The target is a Myb/SANT-like domain-containing protein from Poaceae, the grass family; the sequence shown may be just one domain of it.

Target: MADKADWCDANVRHFIDICKGEIEAGNRPLGFFNRTGWKNVISKHEEKTGQKLTKKQLKNKWDNMKKEYT

Starting binder, a nanobody numbered straight along its chain: QVQLQQSGGGLVQAGGSLRLSCAASGRTFIIIGVGWFRQAPGKEREFVGGINLISDSPTYADSVRGRFTISRDDAKATVYLQMNSLKPEDTAVYYCATETLFSRGGYYRNYDIWGQGTQVTVSS

A model of the two together, with the target as the first chain:
């Protein structure tokens, strides 16, 4: 299950919402998620989607969205 | 990409009111903040007010506090600037601007998408 991330529209929506929450909490202070930010993104994404993804998988998705949307 | 369309400007007498609109289209789900700016002829652009769309928390420049109000309609992807008790010194071109998840600087406000501007003229 965790070998390849499932990025259906719902899971992407959850990821975006979780990232917004971490920004509000101050866990992206210099334009990068800090250690607490990544810990929370990992755990909260798993809670919403059932996928336990690594920091690398989540960061790769973030970076791909950045390229796609900018 | 996100695009911004402004509306609501015009000519109004001192003491009057106008409501400016800043409507976003495209990938609007990435927008995390909106700022309003203004620039009068011969002057530097100045911050008027803004809203953090995550916390729903507005801020205002001292020169407009108590007279201007920012509100939002998420269904229309639109942010409004309600301008009351207008004065001749409020005359300027008004711009809305957005900060996205991917704006440079992250936690530092960095508005990198701008509306086209709308003229507000307040006659005495």
């Amino acid at each position: 299950m965790a070998d390849k991330a499932d990025w259906c529209d719902a899971n992407v929506r959850h990821f975006i919402d979780i990232c917004k929450g971490e920004i509000e909490a101050g866990n992206r202070p210099l334009g990068f998620f800090n250690r607490t930010g990544w810990k929370n993104v990992i755990s909260k994404h798993e809670e919403k989607t059932g996928q336990k993804l690594t920091k690398k998988q989540l960061k790769n998705k973030w970076d791909n969205m950045k390229k796609e949307y900018t | 990409q996100v695009q911004l369309q402004q509306s609501g400007g015009g000519l109004v007498q001192a003491g009057g009111s106008l409501r400016l609109s800043c409507a976003a289209s495209g990938r609007t789900f990435i927008i995390i903040g909106v700022g309003w700016f203004r620039q009068a002829p011969g002057k530097e652009r100045e911050f008027v007010g803004g809203i953090n769309l995550i916390s729903d928390s507005p801020t205002y420049a001292d020169s407009v506090r108590g007279r201007f109000t920012i509100s939002r309609d998420d269904a229309k992807a639109t942010v409004y600037l309600q301008m009351n008790s207008l004065k001749p010194e409020d005359t300027a071109v008004y711009y809305c601007a957005t900060e996205t998840l991917f704006s440079r600087g992250g936690y530092y406000r960095n508005y990198d998408i701008w509306g086209q501007g709308t003229q507000v003229t307040v006659s005495s």

Every structure here is computed, and wherever this text speaks of binding getting better or worse, it reports a model's prediction, not a measurement.

The starting nanobody is the first current lead. Would you be so kind as to tell me whether its I31Q/L101D variant binds the target more tightly or more loosely than it does? In CDR1, I31 only grazes the target's K20. In CDR3, L101 packs against K20 and W62.

Prediction: Far more loosely, unfortunately. The model no longer settles on a pose it trusts, so there are no new contacts to read. A likely reason is that D101 puts a charge where a greasy side chain met W62, but with two swaps made together, neither can be blamed alone.

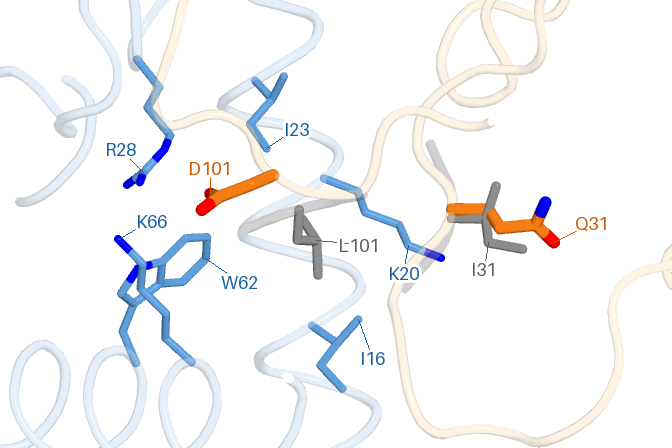
I31Q/L101D laid onto the earlier pose, with the old side chains gray, the new ones orange and the target's residues, including K20 and W62, blue. Dashes in these pictures mark polar contacts in a single prediction; the description keeps to bonds found in a majority of the models.

Is predicted binding lower or higher after L101T, made alone on the same lead? L101 still sits in CDR3 against the target's K20 and W62. Threonine is smaller and carries a hydroxyl, but no charge.

Prediction: Far lower. Again the model finds no dependable placement. This swap stands alone, so position 101 itself is sensitive, and a charge isn't needed to upset it. Losing greasy bulk beside W62 probably matters.

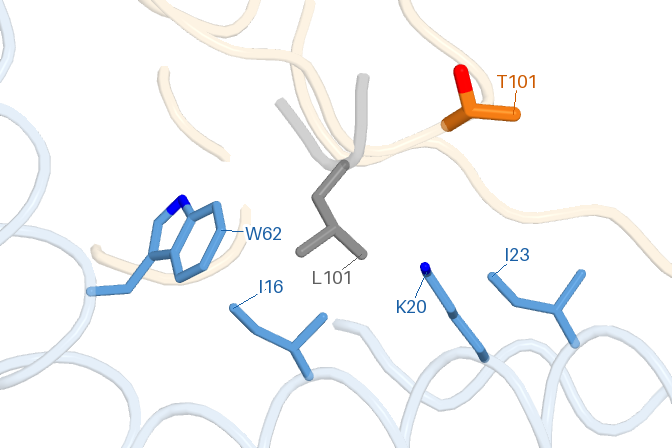
L101T in CDR3, shown with the target's I16, K20, I23 and W62.

Predict the consequence of F102L for target engagement. F102, the next CDR3 residue, lies against a broad patch of the target: W62, M65, K66, Y69 and T70. Leucine stays greasy but has no aromatic ring.

Prediction: Probably much weaker engagement. The pose falls apart in the model, leaving no contacts to compare. Greasiness alone seems not to be enough here; the flat ring probably suits this patch, which includes two aromatic residues of the target.

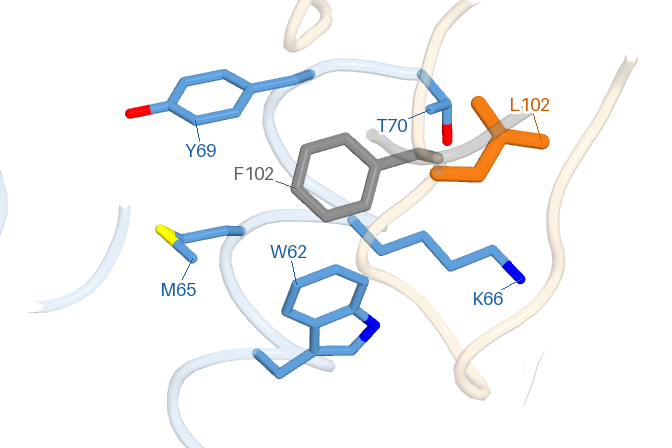
F102L laid onto the earlier pose, with the target's W62, M65, K66, Y69 and T70.

Does the F102W/G106S variant lose affinity for the target? F102 covers that same five-residue patch, while G106, further along CDR3, has no lasting contact with the target.

Prediction: No, it gains affinity, and both swaps are carried forward. W102 keeps all five of its neighbors, S106 brushes the target's P29, and the backbones of L101 and S103 now hydrogen-bond to R28. The larger aromatic surface of tryptophan may help, though the pair was tested together and the credit can't be divided.

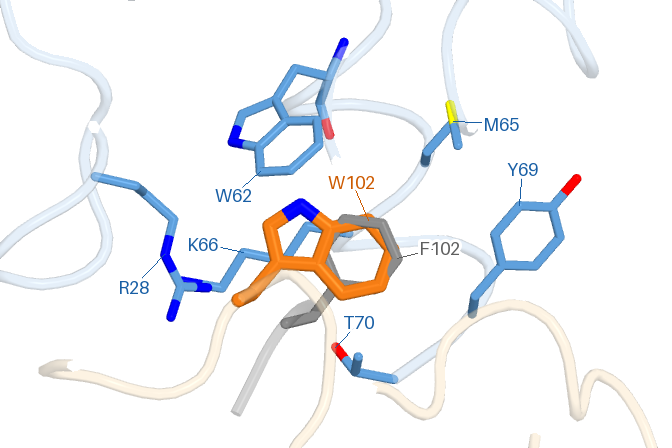
F102W in CDR3, shown with the target's R28, W62, M65, K66, Y69 and T70.

Sort I54H into one of three bins: stronger binder, weaker binder, or no change. In the current lead, I54 of CDR2 packs against the target's K20, I23 and E24.

Prediction: Weaker binder. H54 rests on K20 and G21 instead, giving up I23 and E24. Nearby, S55 gains a hydrogen bond to E24, while N52 trades its own hydrogen bond there for simple packing. A polar ring is probably a poorer partner for greasy I23 than isoleucine is.

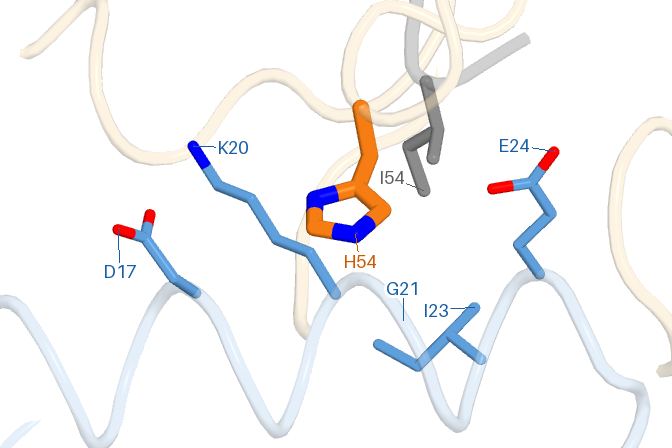
I54H in CDR2, shown with the target's D17, K20, G21, I23 and E24.

Should I54P go forward into affinity maturation? The lead still has I54, with its packing on the target's K20, I23 and E24. Proline is also nonpolar, but it is smaller and its side chain is tied back to the backbone.

Prediction: No; it seems to undermine binding badly. The model can't place this variant with any assurance. Proline probably can't fill the space that isoleucine's longer, freer side chain occupies.

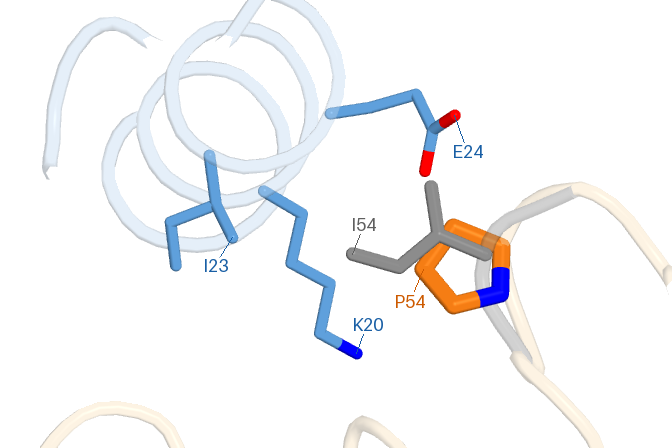
I54P laid onto the earlier pose, with the target's K20, I23 and E24.

Would you kindly say whether the S55N variant binds more tightly or more loosely than the current lead? S55, also in CDR2, just skims the target's E24.

Prediction: Neither; it binds about as well, so the lead keeps S55. N55 does pack on E24 and hydrogen-bond to it, yet the extra contact brings no predicted gain. One possible reason is that E24 is charged and already well served by water, so a new polar partner adds little.

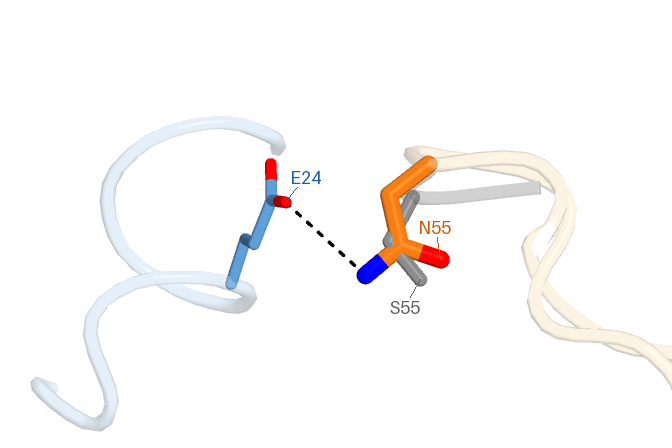
S55N in CDR2, shown with the target's E24.

Is predicted binding lower or higher after I54P/W102F? This round puts proline at 54 again, in place of the isoleucine on the target's K20, I23 and E24. It also returns 102 to phenylalanine, where W102 now covers W62, M65, K66, Y69 and T70.

Prediction: Far lower. No reliable pose emerges. I54P alone had already done as much damage, so this round can't show what the step back from tryptophan costs by itself.

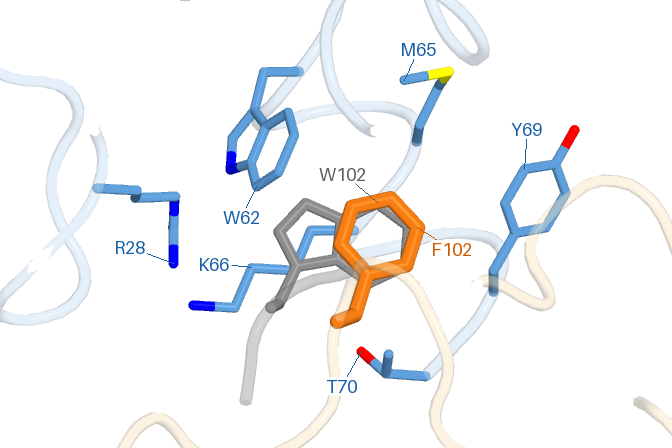
W102F in CDR3, shown with the target's R28, W62, M65, K66, Y69 and T70.

Predict the consequence of R27P for target engagement. R27, at the start of CDR1, forms a salt bridge with the target's E68 and packs on Y69. Proline has no charge to offer.

Prediction: Probably stronger engagement, so P27 joins the lead. It still packs on Y69, but the salt bridge is gone. The contacts don't explain the gain; they suggest only that this salt bridge isn't essential.

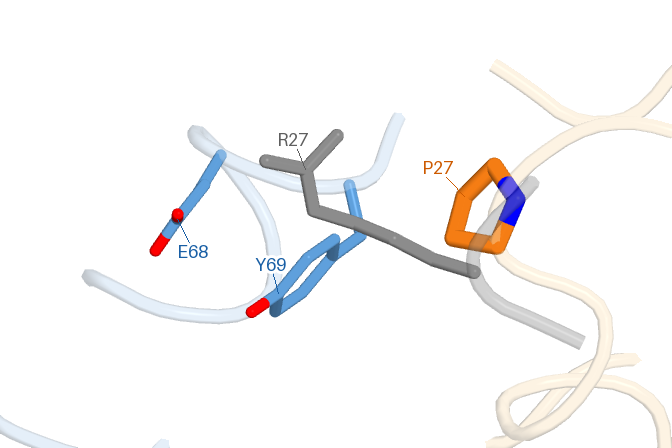
R27P in CDR1, shown with the target's E68 and Y69.

Does the Y107F variant lose affinity for the target? Y107 lies late in CDR3 and makes no steady contact with the target. The swap removes just its hydroxyl.

Prediction: Yes, some affinity is lost. F107 comes close enough to graze the target's P29, but that doesn't pay off. The contacts offer no clear cause; the hydroxyl may matter within the binder itself, which is only a guess.

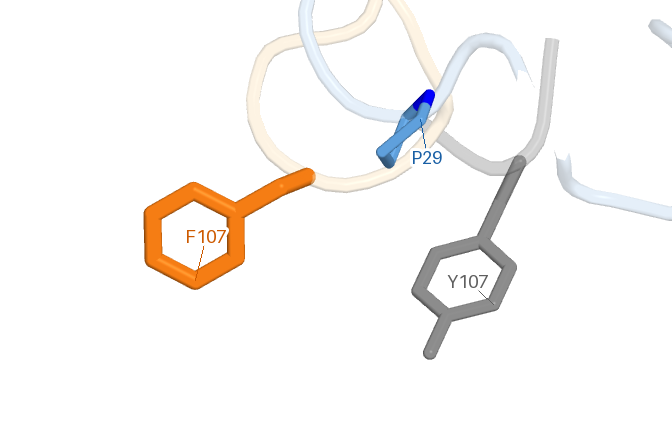
Y107F in CDR3, with the old binder laid onto the new pose and the target's P29 drawn.

Sort F29Y/S103K: stronger binder, weaker binder, or no change? F29 of CDR1 packs on the target's I16 and Y69, and its backbone hydrogen-bonds to K20. S103 of CDR3 reaches R28 through its backbone.

Prediction: Weaker binder. Both backbone bonds survive, and L101 picks up I16, but Y29 packs on R13 and I16 rather than on Y69. The added hydroxyl may sit poorly in a greasy spot, though S103K could share the blame.

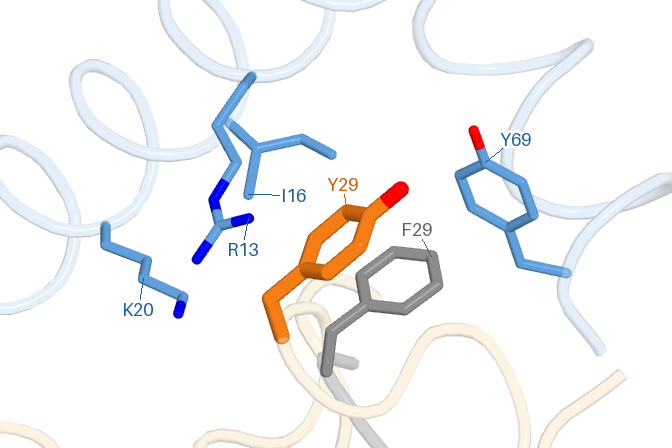
F29Y in CDR1, shown with the target's R13, I16, K20 and Y69.

Should I32L go forward into affinity maturation? I32, in CDR1, packs on the target's K20. Leucine is just as large and as greasy, but branches at a different point.

Prediction: No; it seems to undermine binding. L32 touches both K20 and I23, yet I54 loses I23 and L101 loses K20. The changed shape probably crowds its neighbors, so one residue's gain is paid for by two others.

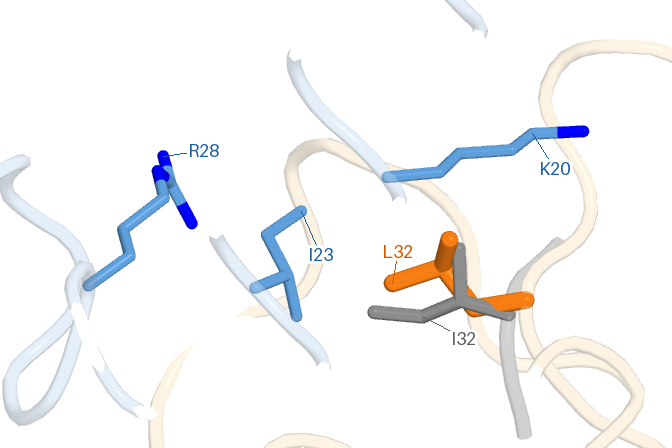
I32L in CDR1, shown with the target's K20, I23 and R28.

Does the L101I variant bind the target more tightly or more loosely than the current lead? L101 packs on the target's K20 and W62, and its backbone hydrogen-bonds to R28.

Prediction: Neither; it binds about as well, and L101 stays in the lead. I101 keeps all of those contacts and adds I23, while I54 lets I23 go. Isoleucine matches leucine in size and greasiness, which probably explains why it's tolerated where aspartate and threonine were not.

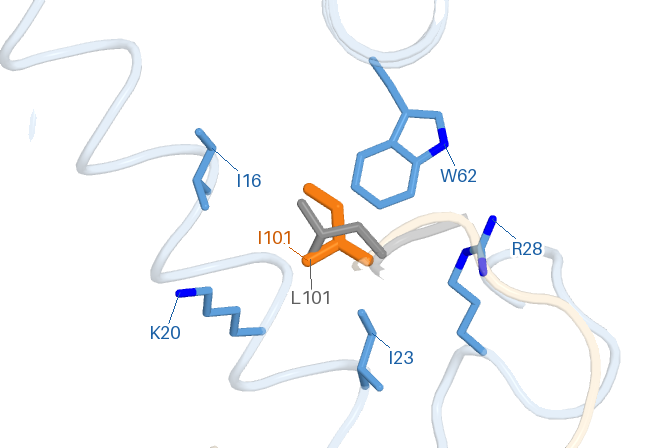
L101I in CDR3, shown with the target's I16, K20, I23, R28 and W62.

Is predicted binding lower or higher after I54V? I54 packs on the target's K20, I23 and E24. Valine is equally greasy and only one carbon shorter.

Prediction: Far lower. V54 holds on to K20 and E24 but no longer reaches I23. The missing carbon is the likely reason. When I54 let go of I23 in the L101I round, I101 had taken up that contact; here nothing does.

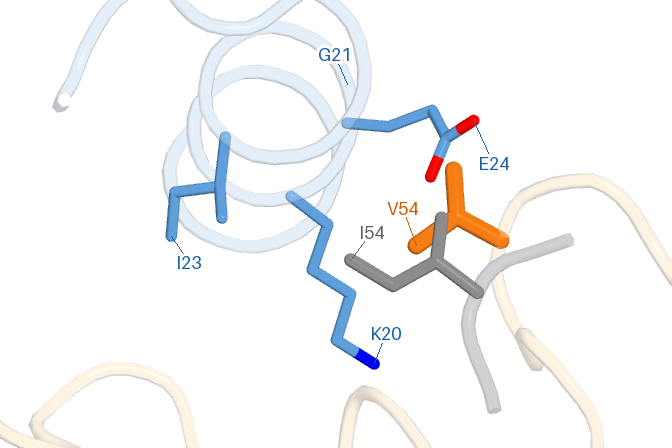
I54V in CDR2, shown with the target's K20, G21, I23 and E24.

Predict the consequence of G105L for target engagement. G105, in CDR3, has no steady contact with the target, and leucine adds a sizable greasy side chain.

Prediction: Probably stronger engagement, and L105 is carried forward. The backbones of L105 and S106 both hydrogen-bond with the backbone of the target's P29, and R104 packs on L30, although W102 lets go of Y69. The gain probably comes from this stretch of loop engaging as a whole, since the leucine side chain shows no target contact of its own.

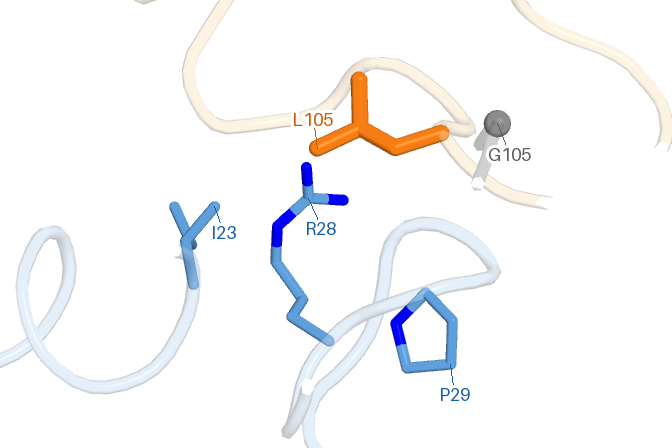
G105L in CDR3, shown with the target's I23, R28 and P29.

Does the P27I/S103Q variant lose affinity for the target? P27 packs on the target's Y69, and S103 hydrogen-bonds to R28 through its backbone.

Prediction: Yes, a great deal is lost. The model gives no pose worth reading, so the contacts can't say why. Nor can the harm be assigned to either position, because the two were swapped together.

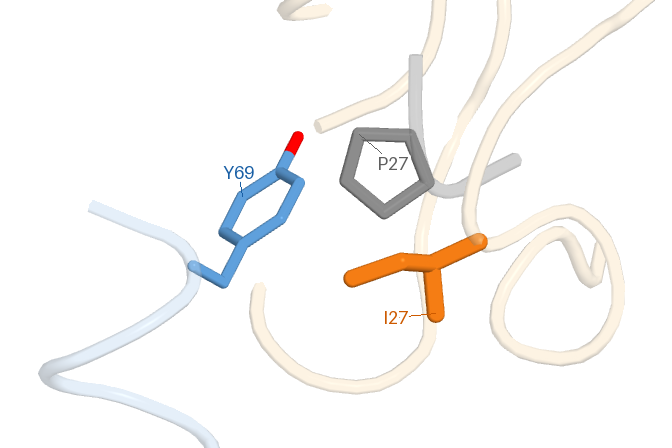
P27I in CDR1, shown with the target's Y69.

Sort F29Y, this time alone on the newer lead: stronger binder, weaker binder, or no change? F29 still packs on the target's I16 and Y69, with its backbone bonded to K20.

Prediction: Weaker binder. Y29 keeps the K20 bond, hydrogen-bonds to Y69 and packs on R13 and I16. I32, L101 and W102 gain contacts too, while S106 loses its packing on P29. More contacts don't rescue it; a polar hydroxyl in a greasy spot remains the likely cost.

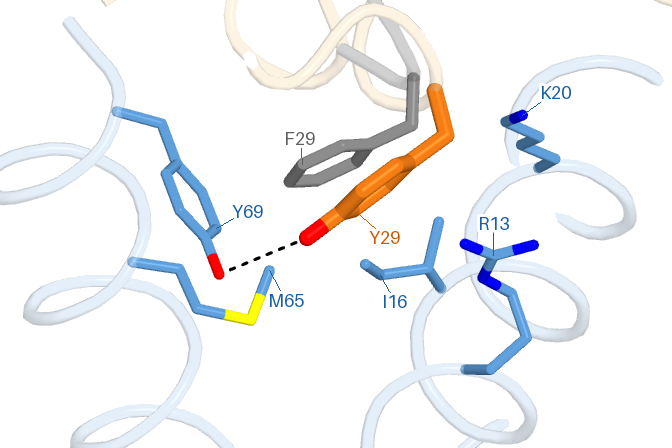
F29Y in CDR1, shown with the target's R13, I16, K20, M65 and Y69.

Should T100Q go forward into affinity maturation? T100, early in CDR3, comes just within reach of the target's R28. Glutamine is longer and still polar.

Prediction: No; it seems to undermine binding badly. Q100 now skims T70, and W102 regains Y69. Against that, I32 loses I23, R104 loses L30, and L105 loses its backbone bond with P29. The longer side chain probably disturbs the loop around it.

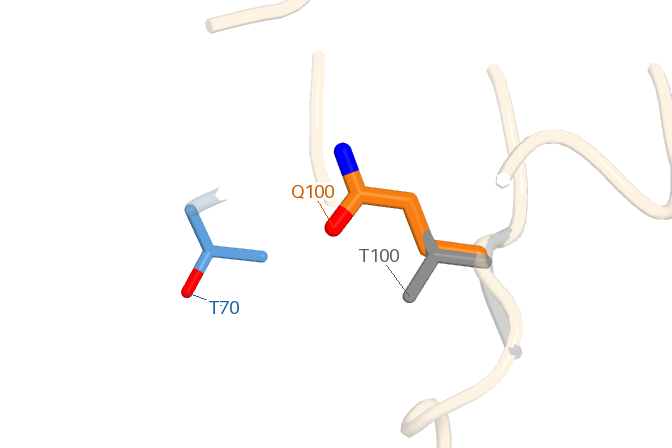
T100Q in CDR3, shown with the target's T70.

The best design overall is therefore the lead from the G105L round, which carries R27P, F102W, G105L and G106S. It is predicted to bind far better than the starting nanobody, with moderate confidence in its interface.

Final binder: QVQLQQSGGGLVQAGGSLRLSCAASGPTFIIIGVGWFRQAPGKEREFVGGINLISDSPTYADSVRGRFTISRDDAKATVYLQMNSLKPEDTAVYYCATETLWSRLSYYRNYDIWGQGTQVTVSS

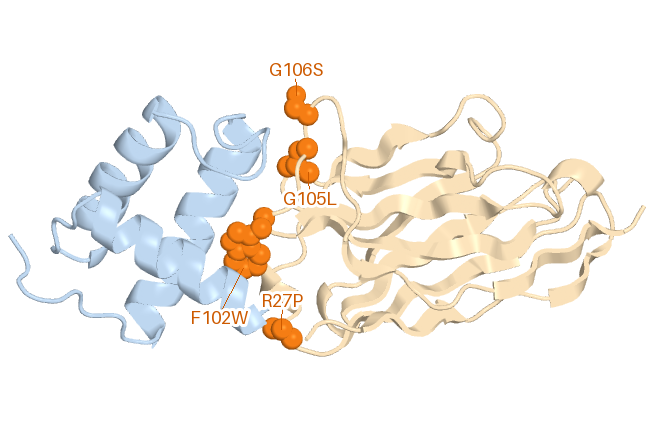
The whole final complex, with the target pale blue, the binder pale orange and the side chains that differ from the start as orange spheres.

What does this target want from a binder? The predictions favor a greasy core. Position 54 wants isoleucine, whose full length serves K20, I23 and E24; histidine, valine and proline all do worse. Position 101 wants a greasy side chain of leucine's size against K20 and W62, and isoleucine does equally well, while threonine fails. Position 102 wants an aromatic ring over W62, M65 and K66; leucine fails, and tryptophan looks best, though it arrived together with G106S. In CDR1, phenylalanine suits 29 better than tyrosine, and isoleucine suits 32 better than leucine. Proline at 27 is favored over arginine, for reasons the contacts leave open.

Around R28 and P29, the CDR3 backbone does much of the work. Leucine at 105 helps there, while changes at 100 and 107 cost binding even though those side chains hardly meet the target. Avoid polar or shortened side chains in the greasy core, and don't count on an added polar contact with E24 to bring a gain.